The binder covered a stretch of exposed β-strand, along with a neighboring helix and several loops, on a 3-hydroxylacyl-ACP dehydratase from an unclassified Nitrospira. That surface mixed leucines and valines with charged side chains and accessible backbone.

Target sequence, possibly a single domain of the protein: MEPCCDAISELVPHHGSMCLLDAVEAWDDHHIVCRATSHLRRDNPLRDSSGLRALCAIEYGAQAIAAHATLLGNGHRQCVADGVLASLRDVTTTRSHLDGLKGALTILATLQLSHQQGRIYDVTVTGDGQTLLTGRLSVMLQPDNLGEASSLSREGAA

Starting design, a 77-residue minibinder: GYYLVVILNLDGTHTLTNYEYDPDTDTWTKLSEITYDENGKVISEEINEYFKKLGPNVPKKAYEDDDGNQVLVYEYR

In silico complex, binder last:
């Protein structure tokens, strides 16, 4: 895997506090490793009165997948990859909440299958030396300009 | 609007349900529902109508339901 110099804000469509990742640490054609500290912040938009639920780590995986898709489409910088979380399988958590962790999260997403717009990744989210969530995520990737239109739209302005 | 609801059931299965919500009538319409066993095999499937995937979905909330299942809700933009 190689290091990444791109800012995370340029790799994912998420903005402000909804951008949960800090950085891409390494990637290749099949893997991406991201770092996050947003679980430590009070302004995390996924918090409720009970705290930050561990199932929210799914979204950390989804954002890592979006960043990986953008990096794979390197020749199309203006088209930030965005995805539709379509399916989850084999999801396991080791705790109810992400609260109480002291360090950063590490998000590993491994590309297992690529077919047309569909992608399947295996995701592992780790924190404080422990696996917090594993799962298999299926996403449908879309160019930025397709996010507001029906699926019949094939605008090339991407 | 359109929503994806993910439920991790206590029995090790998980369920994905797509809804359309009409705020004018406060009506939820199920568009699809798929339940997977602990090995990822589909054990039930209901597709009630074609729905359009119009864009990215974003998480809205995560909670524990009255039965103890973990729930994650996404909204389609």
């Amino acid at each position: 895997m190689e290091p990444c110099c791109d800012a995370i804000s340029e790799l994912v469509p998420h903005h402000g506090s909804m951008c949960l990742l800090d950085a891409v640490e390494a990637w290749d054609d099949h893997h991406i490793v991201c770092r996050a500290t947003s679980h430590l912040r009070r302004d995390n938009p996924l918090r409720d009165s009970s705290g930050l639920r561990a199932l929210c780590a799914i979204e950390y995986g989804a954002q890592a997948i979006a960043a990986h898709a953008t990096l794979l489409g390197n020749g199309h910088r203006q088209c930030v990859a965005d995805g539709v979380l379509a399916s989850l399988r084999d999801v396991t958590t080791t705790r109810s909440h992400l609260d109480g962790l002291k360090g950063a999260l590490t998000i590993l997403a491994t590309l297992q299958l690529s077919h047309q717009q569909g992608r399947i990744y295996d995701v592992t989210v780790t924190g404080d030396g422990q696996t917090l969530l594993t799962g298999r995520l299926s996403v449908m990737l879309q160019p930025d300009n397709l996010g507001e239109a029906s699926s019949l739209s094939r605008e090339g302005a991407a | 609007g359109y929503y994806l609801v993910v439920i991790l059931n206590l029995d090790g299965t998980h369920t994905l349900t797509n809804y359309e919500y009409d705020p004018d009538t406060d009506t939820w319409t199920k568009l699809s529902e798929i339940t997977y066993d602990e090995n990822g095999k589909v054990i039930s499937e209901e597709i009630n109508e074609y729905f359009k995937k119009l864009g990215p979905n974003v998480p809205k909330k995560a909670y524990e339901d009255d039965d103890g299942n973990q729930v994650l809700v996404y909204e389609y933009r």

All structures here, and all calls on whether a swap helped, hurt or changed nothing, were computed rather than measured. Every swap was in the binder and was made on the current lead, meaning the best design up to that point.

Trial 1 was L8I, in the binder's first strand, where leucine rested against target L55 and V91. With L8I, predicted binding weakened. The variant had no reliably modelled position on the target. Isoleucine is just as hydrophobic but branches closer to the backbone, so I suspect shape mattered here.

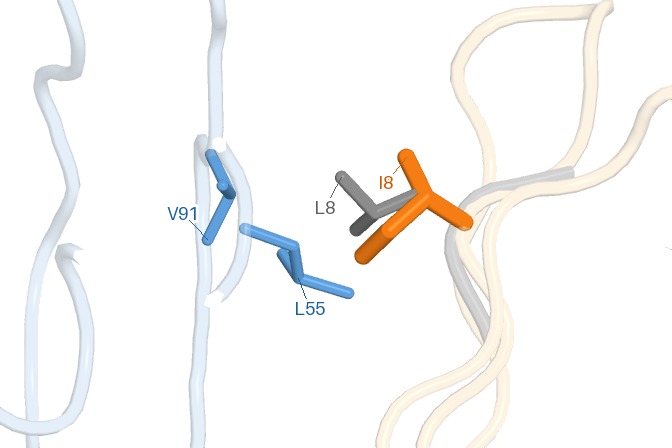
L8I by target L55 and V91, with the old side chain gray, the new one orange and target residues blue, as in all close-ups. Dashes in these pictures mark polar contacts in a single prediction; the description keeps to bonds found in a majority of the models.

Trial 2 paired Y63N/Y76P. Binder Y63, in strand 5, grazed target D48 and R53, while Y76, in strand 6, grazed target V84 and L85. Here's my read on the prediction: probably a loss in affinity. No convincing complex emerged. Proline lacks the backbone NH used in strand pairing and may have disturbed the sheet, but neither swap was tested alone.

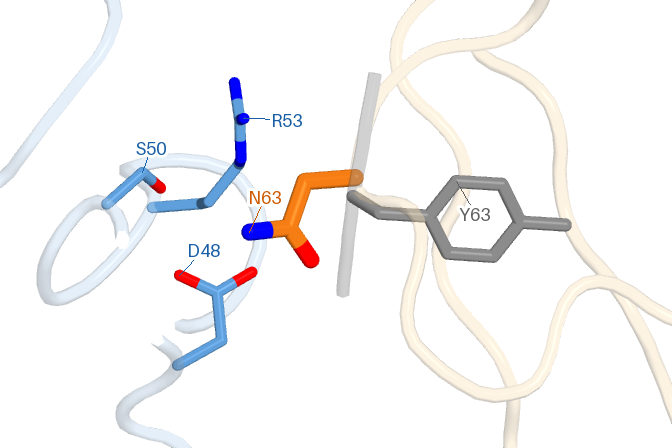
Y63N overlaid on the earlier pose, near target D48, S50 and R53.

Trial 3, P56F, changed a loop proline that leaned on target D82. The variant was compared with the current lead, and its predicted binding was judged worse. Its placement was uncertain. Proline restricts the backbone, and a bulky phenylalanine may have loosened the loop or crowded its neighbors.

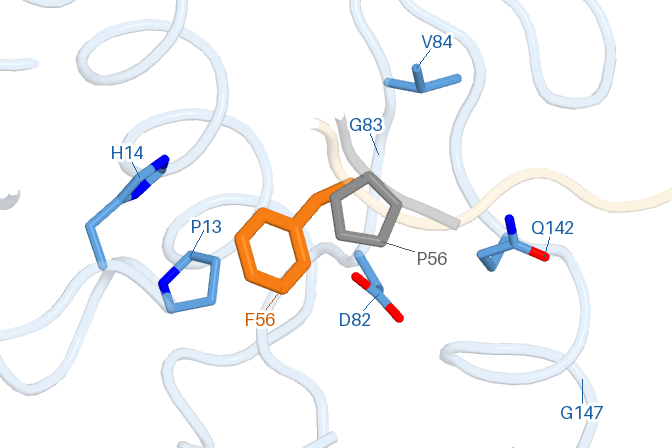
P56F with target residues including D82, G83, V84 and Q142.

Trial 4 combined P56D/Y74R. Besides the proline next to target D82, this replaced a strand 6 tyrosine that hydrogen-bonded to target E59 and lay against E59 and L85. The modelled interface afterward was plausibly less stable, with no dependable pose. Aspartate could have repelled D82, and arginine, although opposite in charge to E59, may have been a poor substitute for the ring. I couldn't separate the two effects.

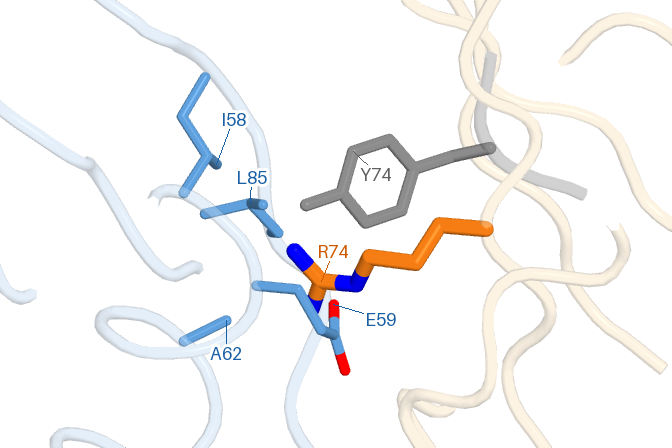
Y74R among target I58, E59, A62 and L85.

Trial 5 was L4Q, at a strand 1 leucine in contact with target L85. With L4Q, computed binding fell, and the new contacts could not be assigned. A polar amide probably made a poor partner for the target's hydrophobic leucine, since burying it costs hydrogen bonds to water.

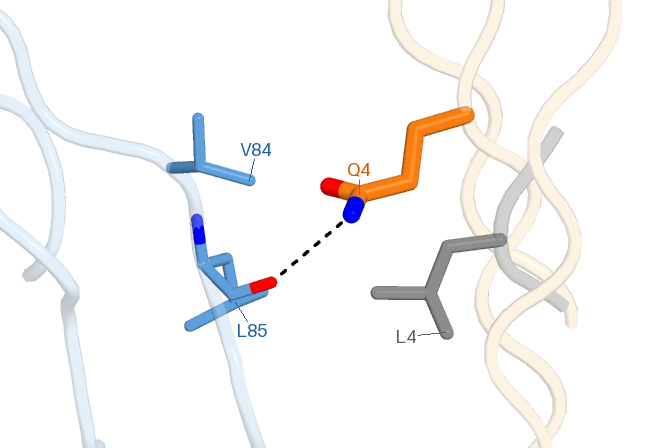
L4Q beside target V84 and L85.

Trial 6, L16F, altered a strand 2 leucine that sat against target S87. My read on the modelling: affinity probably dropped. The binder could not be placed with confidence. The rigid aromatic ring may have needed more room than the target strand left it.

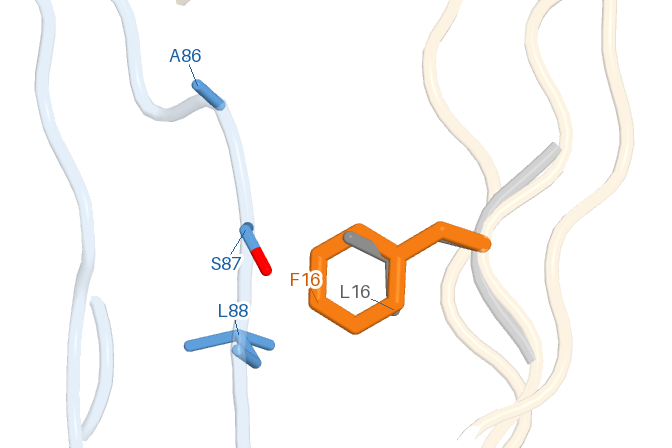
L16F overlaid on the earlier pose, by target A86, S87 and L88.

Trial 7 was N57F, in strand 5. The asparagine touched target V84 and hydrogen-bonded to the backbone of target L85. Set against the current lead, the variant was predicted to bind worse. No clear binding arrangement came out. Phenylalanine's side chain cannot hydrogen-bond to backbone, and extra hydrophobic surface apparently didn't compensate.

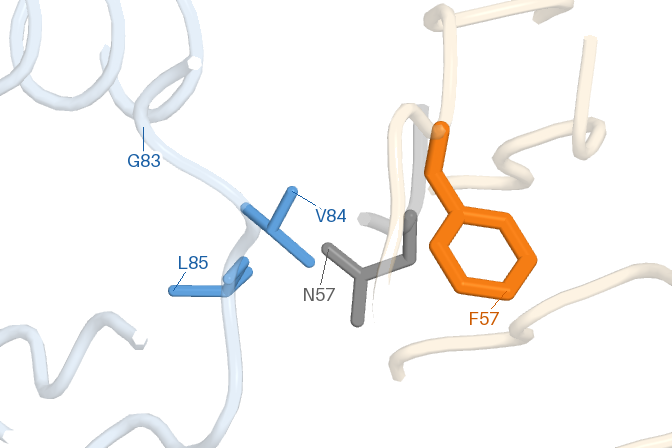
N57F next to target G83, V84 and L85.

Trial 8, G40N/N57F, repeated that swap and also replaced a loop glycine whose backbone hydrogen-bonded to target R89 and D90. The predicted interface was plausibly less stable than the lead's, and its geometry was unresolved. Glycine allows turns that other residues find harder, but N57F had already hurt alone, so all I could say of G40N was that it offered no rescue.

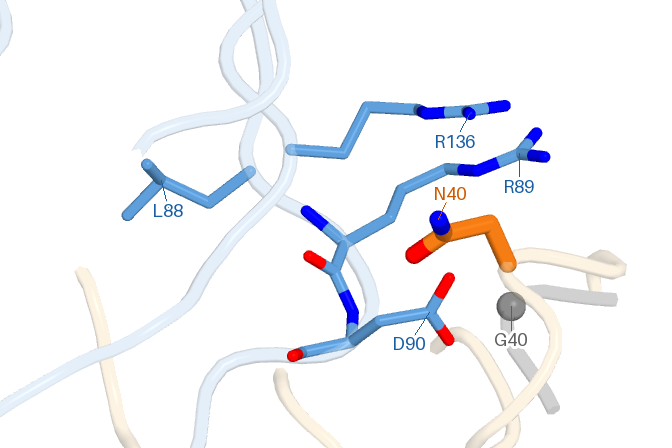
G40N overlaid on the earlier pose, near target L88, R89, D90 and R136.

Trial 9 was Y63K, at the strand 5 tyrosine that brushed target D48 and R53. With Y63K, binding was expected to weaken. There was no trustworthy pose, and such faint original contacts don't explain the loss. Both variants lacking this tyrosine fared worse, so it might have supported the binder's own sheet.

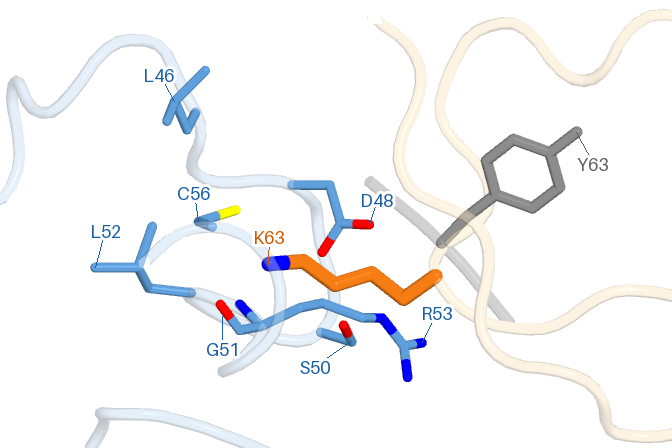
Y63K overlaid on the earlier pose, with target residues including L46, D48 and R53.

Trial 10, L54M, changed a loop leucine that only skimmed target Q142 and L146. Here's my read on L54M: probably a gain in predicted affinity. Methionine made no persistent contact with the target, so the contacts didn't account for this. Its flexible, unbranched chain may have suited the binder's loop. This variant replaced the starting design as the current lead.

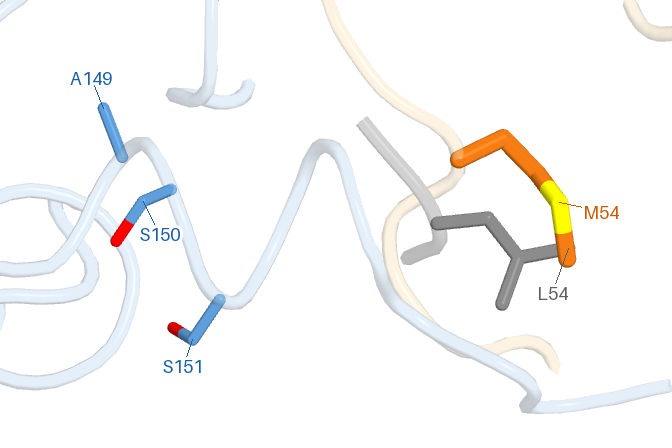
L54M with target A149, S150 and S151.

Trial 11 added H14N, in strand 2, where histidine lay against target L88 and hydrogen-bonded to its backbone. The variant was weighed against the current lead, and its computed binding was judged better. Asparagine bonded instead to the backbone of target D90 and V91. Elsewhere, binder L16 gained contact with target L88, binder Y36 settled against target R89, and the backbone of binder G40 bonded to R89. Those R89 contacts had been present at the start and were now recovered. The smaller amide, both a donor and an acceptor, probably let this edge seat better. The lead now carried H14N/L54M.

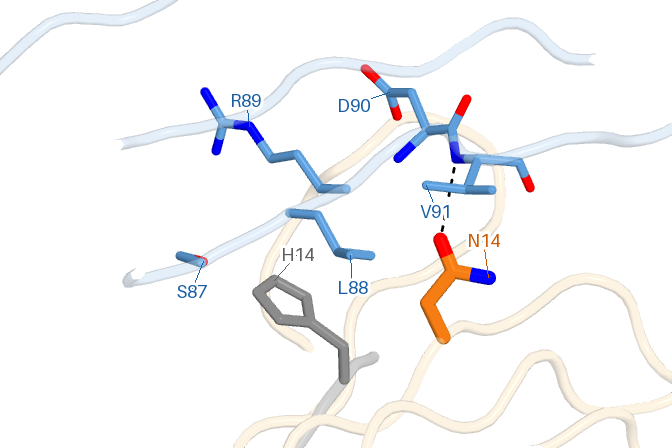
H14N along target S87, L88, R89, D90 and V91.

Trial 12, Y36F, removed the hydroxyl from the strand 3 tyrosine resting on target R89. The modelled interface after Y36F was plausibly less stable. Phenylalanine only grazed target A86 and S87, and the salt bridge from binder R77 to target D82 disappeared. The hydroxyl may have helped orient the ring in polar surroundings, although it had no hydrogen bond to the target in this lead.

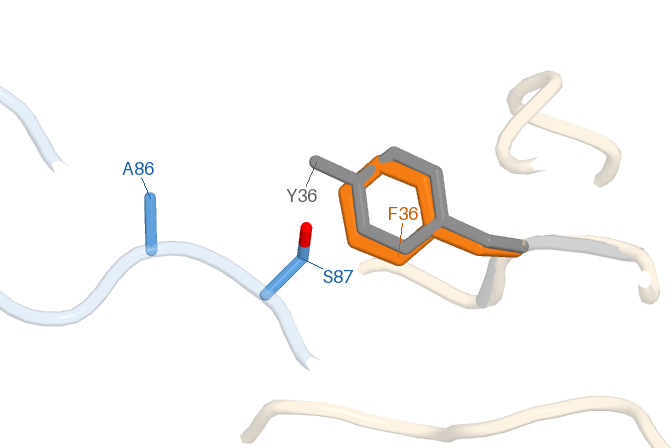
Y36F near target A86 and S87, with the old binder overlaid on the new pose.

Trial 13 was N39S, at a loop asparagine in marginal contact with target D90. With N39S, predicted binding declined. Serine touched D90 just as lightly, leaving no explanation in the contacts. Asparagine followed by glycine often favors a tight turn, so the swap might have unsettled neighboring binder G40.

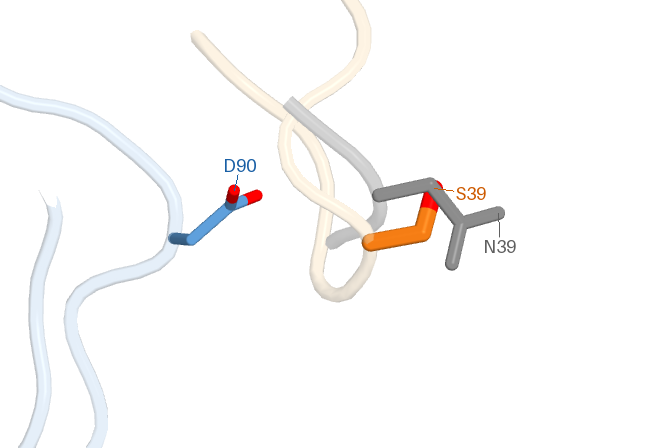
N39S beside target D90.

Trial 14, N14V, replaced the strand 2 asparagine that bonded to the backbone of target D90 and V91. My read on this prediction: probably a large loss in affinity. The complex no longer had a credible pose. Valine suits strands, but its side chain cannot form hydrogen bonds. Histidine and asparagine had both bonded to target backbone, which suggested that the position needed polar groups and that small size alone wasn't enough.

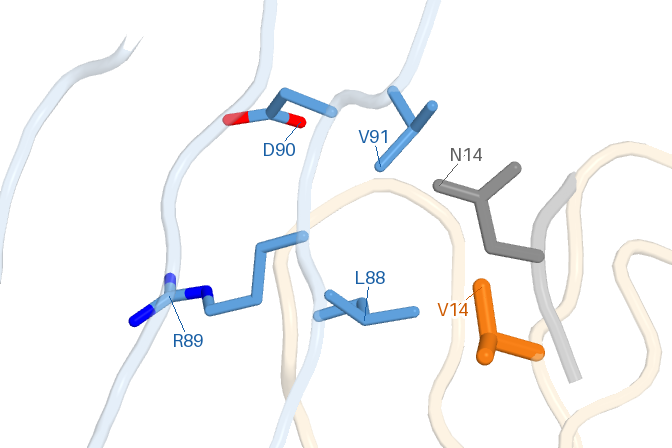
N14V facing target L88, R89, D90 and V91.

Trial 15 was Y74F, at the strand 6 tyrosine that contacted target L85 and E59 and hydrogen-bonded to the latter. Compared with the current lead, its modelled binding was judged far worse. No reliable placement was found. Since only the hydroxyl was removed, this was a cleaner test than trial 4, and it pointed to the E59 bond as an anchor. A carboxylate covered by a ring with no donor would likely be costly.

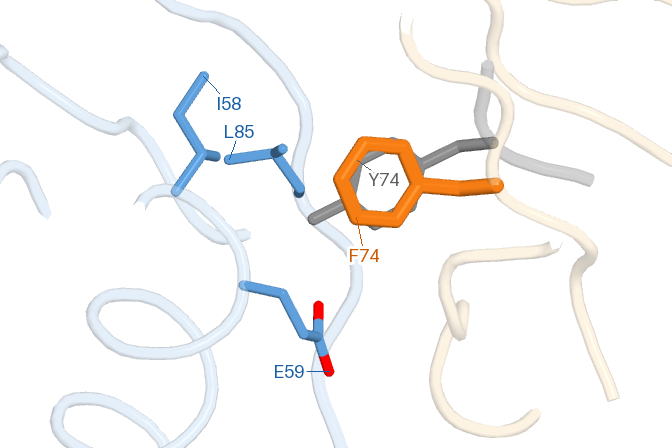
Y74F with target I58, E59 and L85.

Trial 16 applied L16F to the H14N/L54M lead, in which the leucine touched both target S87 and L88. The computed interface was plausibly much less stable, and the binder's position was again uncertain. Two losses in different backgrounds strengthened my suspicion that the ring was too bulky for this spot.

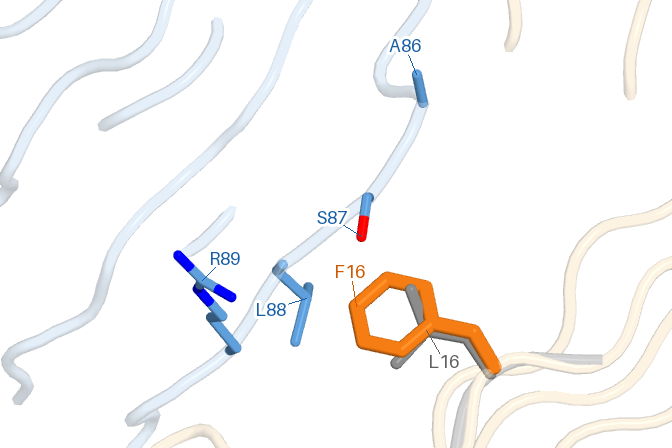
L16F overlaid on the earlier pose, by target A86, S87, L88 and R89.

Trial 17 combined L16I/T17I in strand 2. The leucine lay against target S87 and L88, while the threonine had no lasting target contact. With L16I/T17I, predicted binding improved greatly. Binder I16 packed against target L88 alone, and I17 still had no steady partner on the target. Binder N14 gained packing against target V91, and binder Q70 switched its hydrogen bond from target T93 to R53. Binder E64 lost its salt bridge to R53, and binder N57 lost its packing against target L85.

Isoleucine favors strands, and adjacent strand residues point to opposite faces, so I16 may have refined the fit while I17 supported the fold. Neither could be credited alone. Both were carried into the current lead.

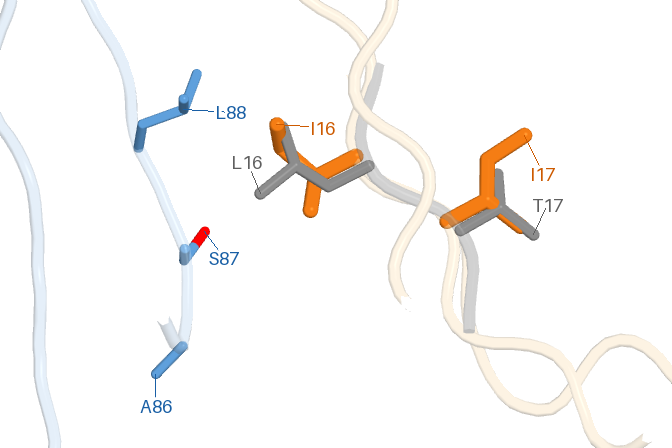
L16I/T17I alongside target A86, S87 and L88.

Trial 18 was K53Y, at a loop lysine that lightly touched target Q117 and Q142. Here's my read on K53Y: probably no real difference in predicted affinity. Tyrosine found no consistent target contact, which suggested a peripheral position where neither side chain contributed much. The lead kept its lysine.

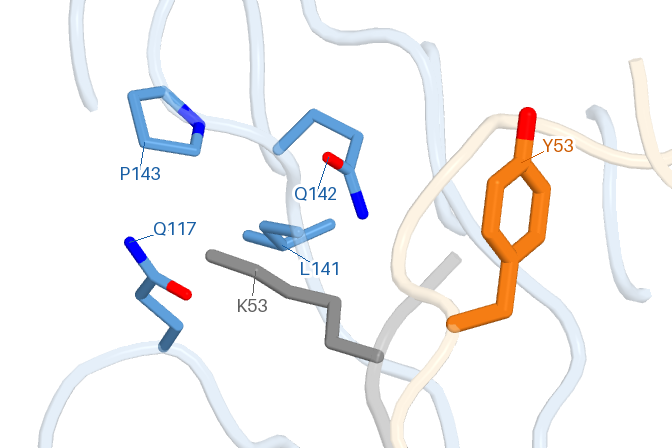
K53Y near target Q117, L141, Q142 and P143.

The best design overall was H14N/L16I/T17I/L54M. It was predicted to bind far better than the start, and its interface was modelled with confidence.

Final sequence: GYYLVVILNLDGTNTIINYEYDPDTDTWTKLSEITYDENGKVISEEINEYFKKMGPNVPKKAYEDDDGNQVLVYEYR

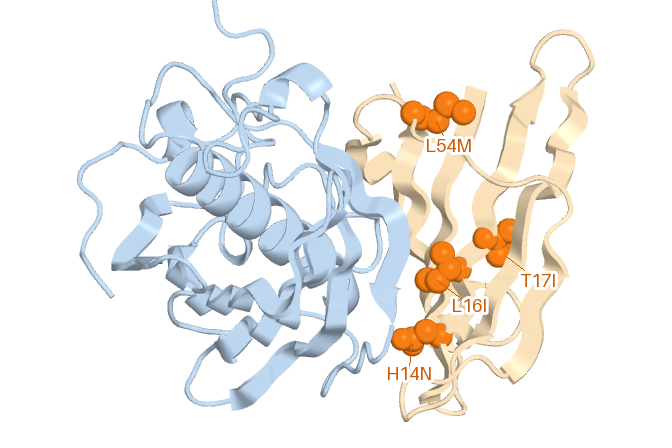
The whole final complex, with the target pale blue, the binder pale orange and side chains that differ from the start as orange spheres.

For this target, the predictions favored closely fitted aliphatic side chains surrounded by well-placed hydrogen bonds. The hydrophobic contacts came from binder L4 on target L85, binder V6 and I16 on target L88, binder L8 on target L55 and V91, and binder L72 on target L55 and I58. Binder P59 covered target M18, L46 and E59. Binder positions 6, 59 and 72 were never varied, so their roles rested on the modelled structure alone.

Among the binder's polar positions, the predictions favored asparagine at 14 and 57 to bond with target backbone, tyrosine at 74 to bond with target E59, and tyrosine at 36 against target R89. Binder G40 bonded to target R89 and D90, binder Q70 to target R53, and binder P56 and R77 both met target D82. Away from steady contact, methionine was preferred at 54, as was isoleucine at 17 when paired with I16.

The predictions argued against phenylalanine at binder positions 16, 56 or 57, glutamine at 4, valine at 14, and removing the hydroxyl at 36 or especially 74. They also favored keeping leucine over isoleucine at 8, and leaving binder N39 and Y63 in place despite how little those two touched the target.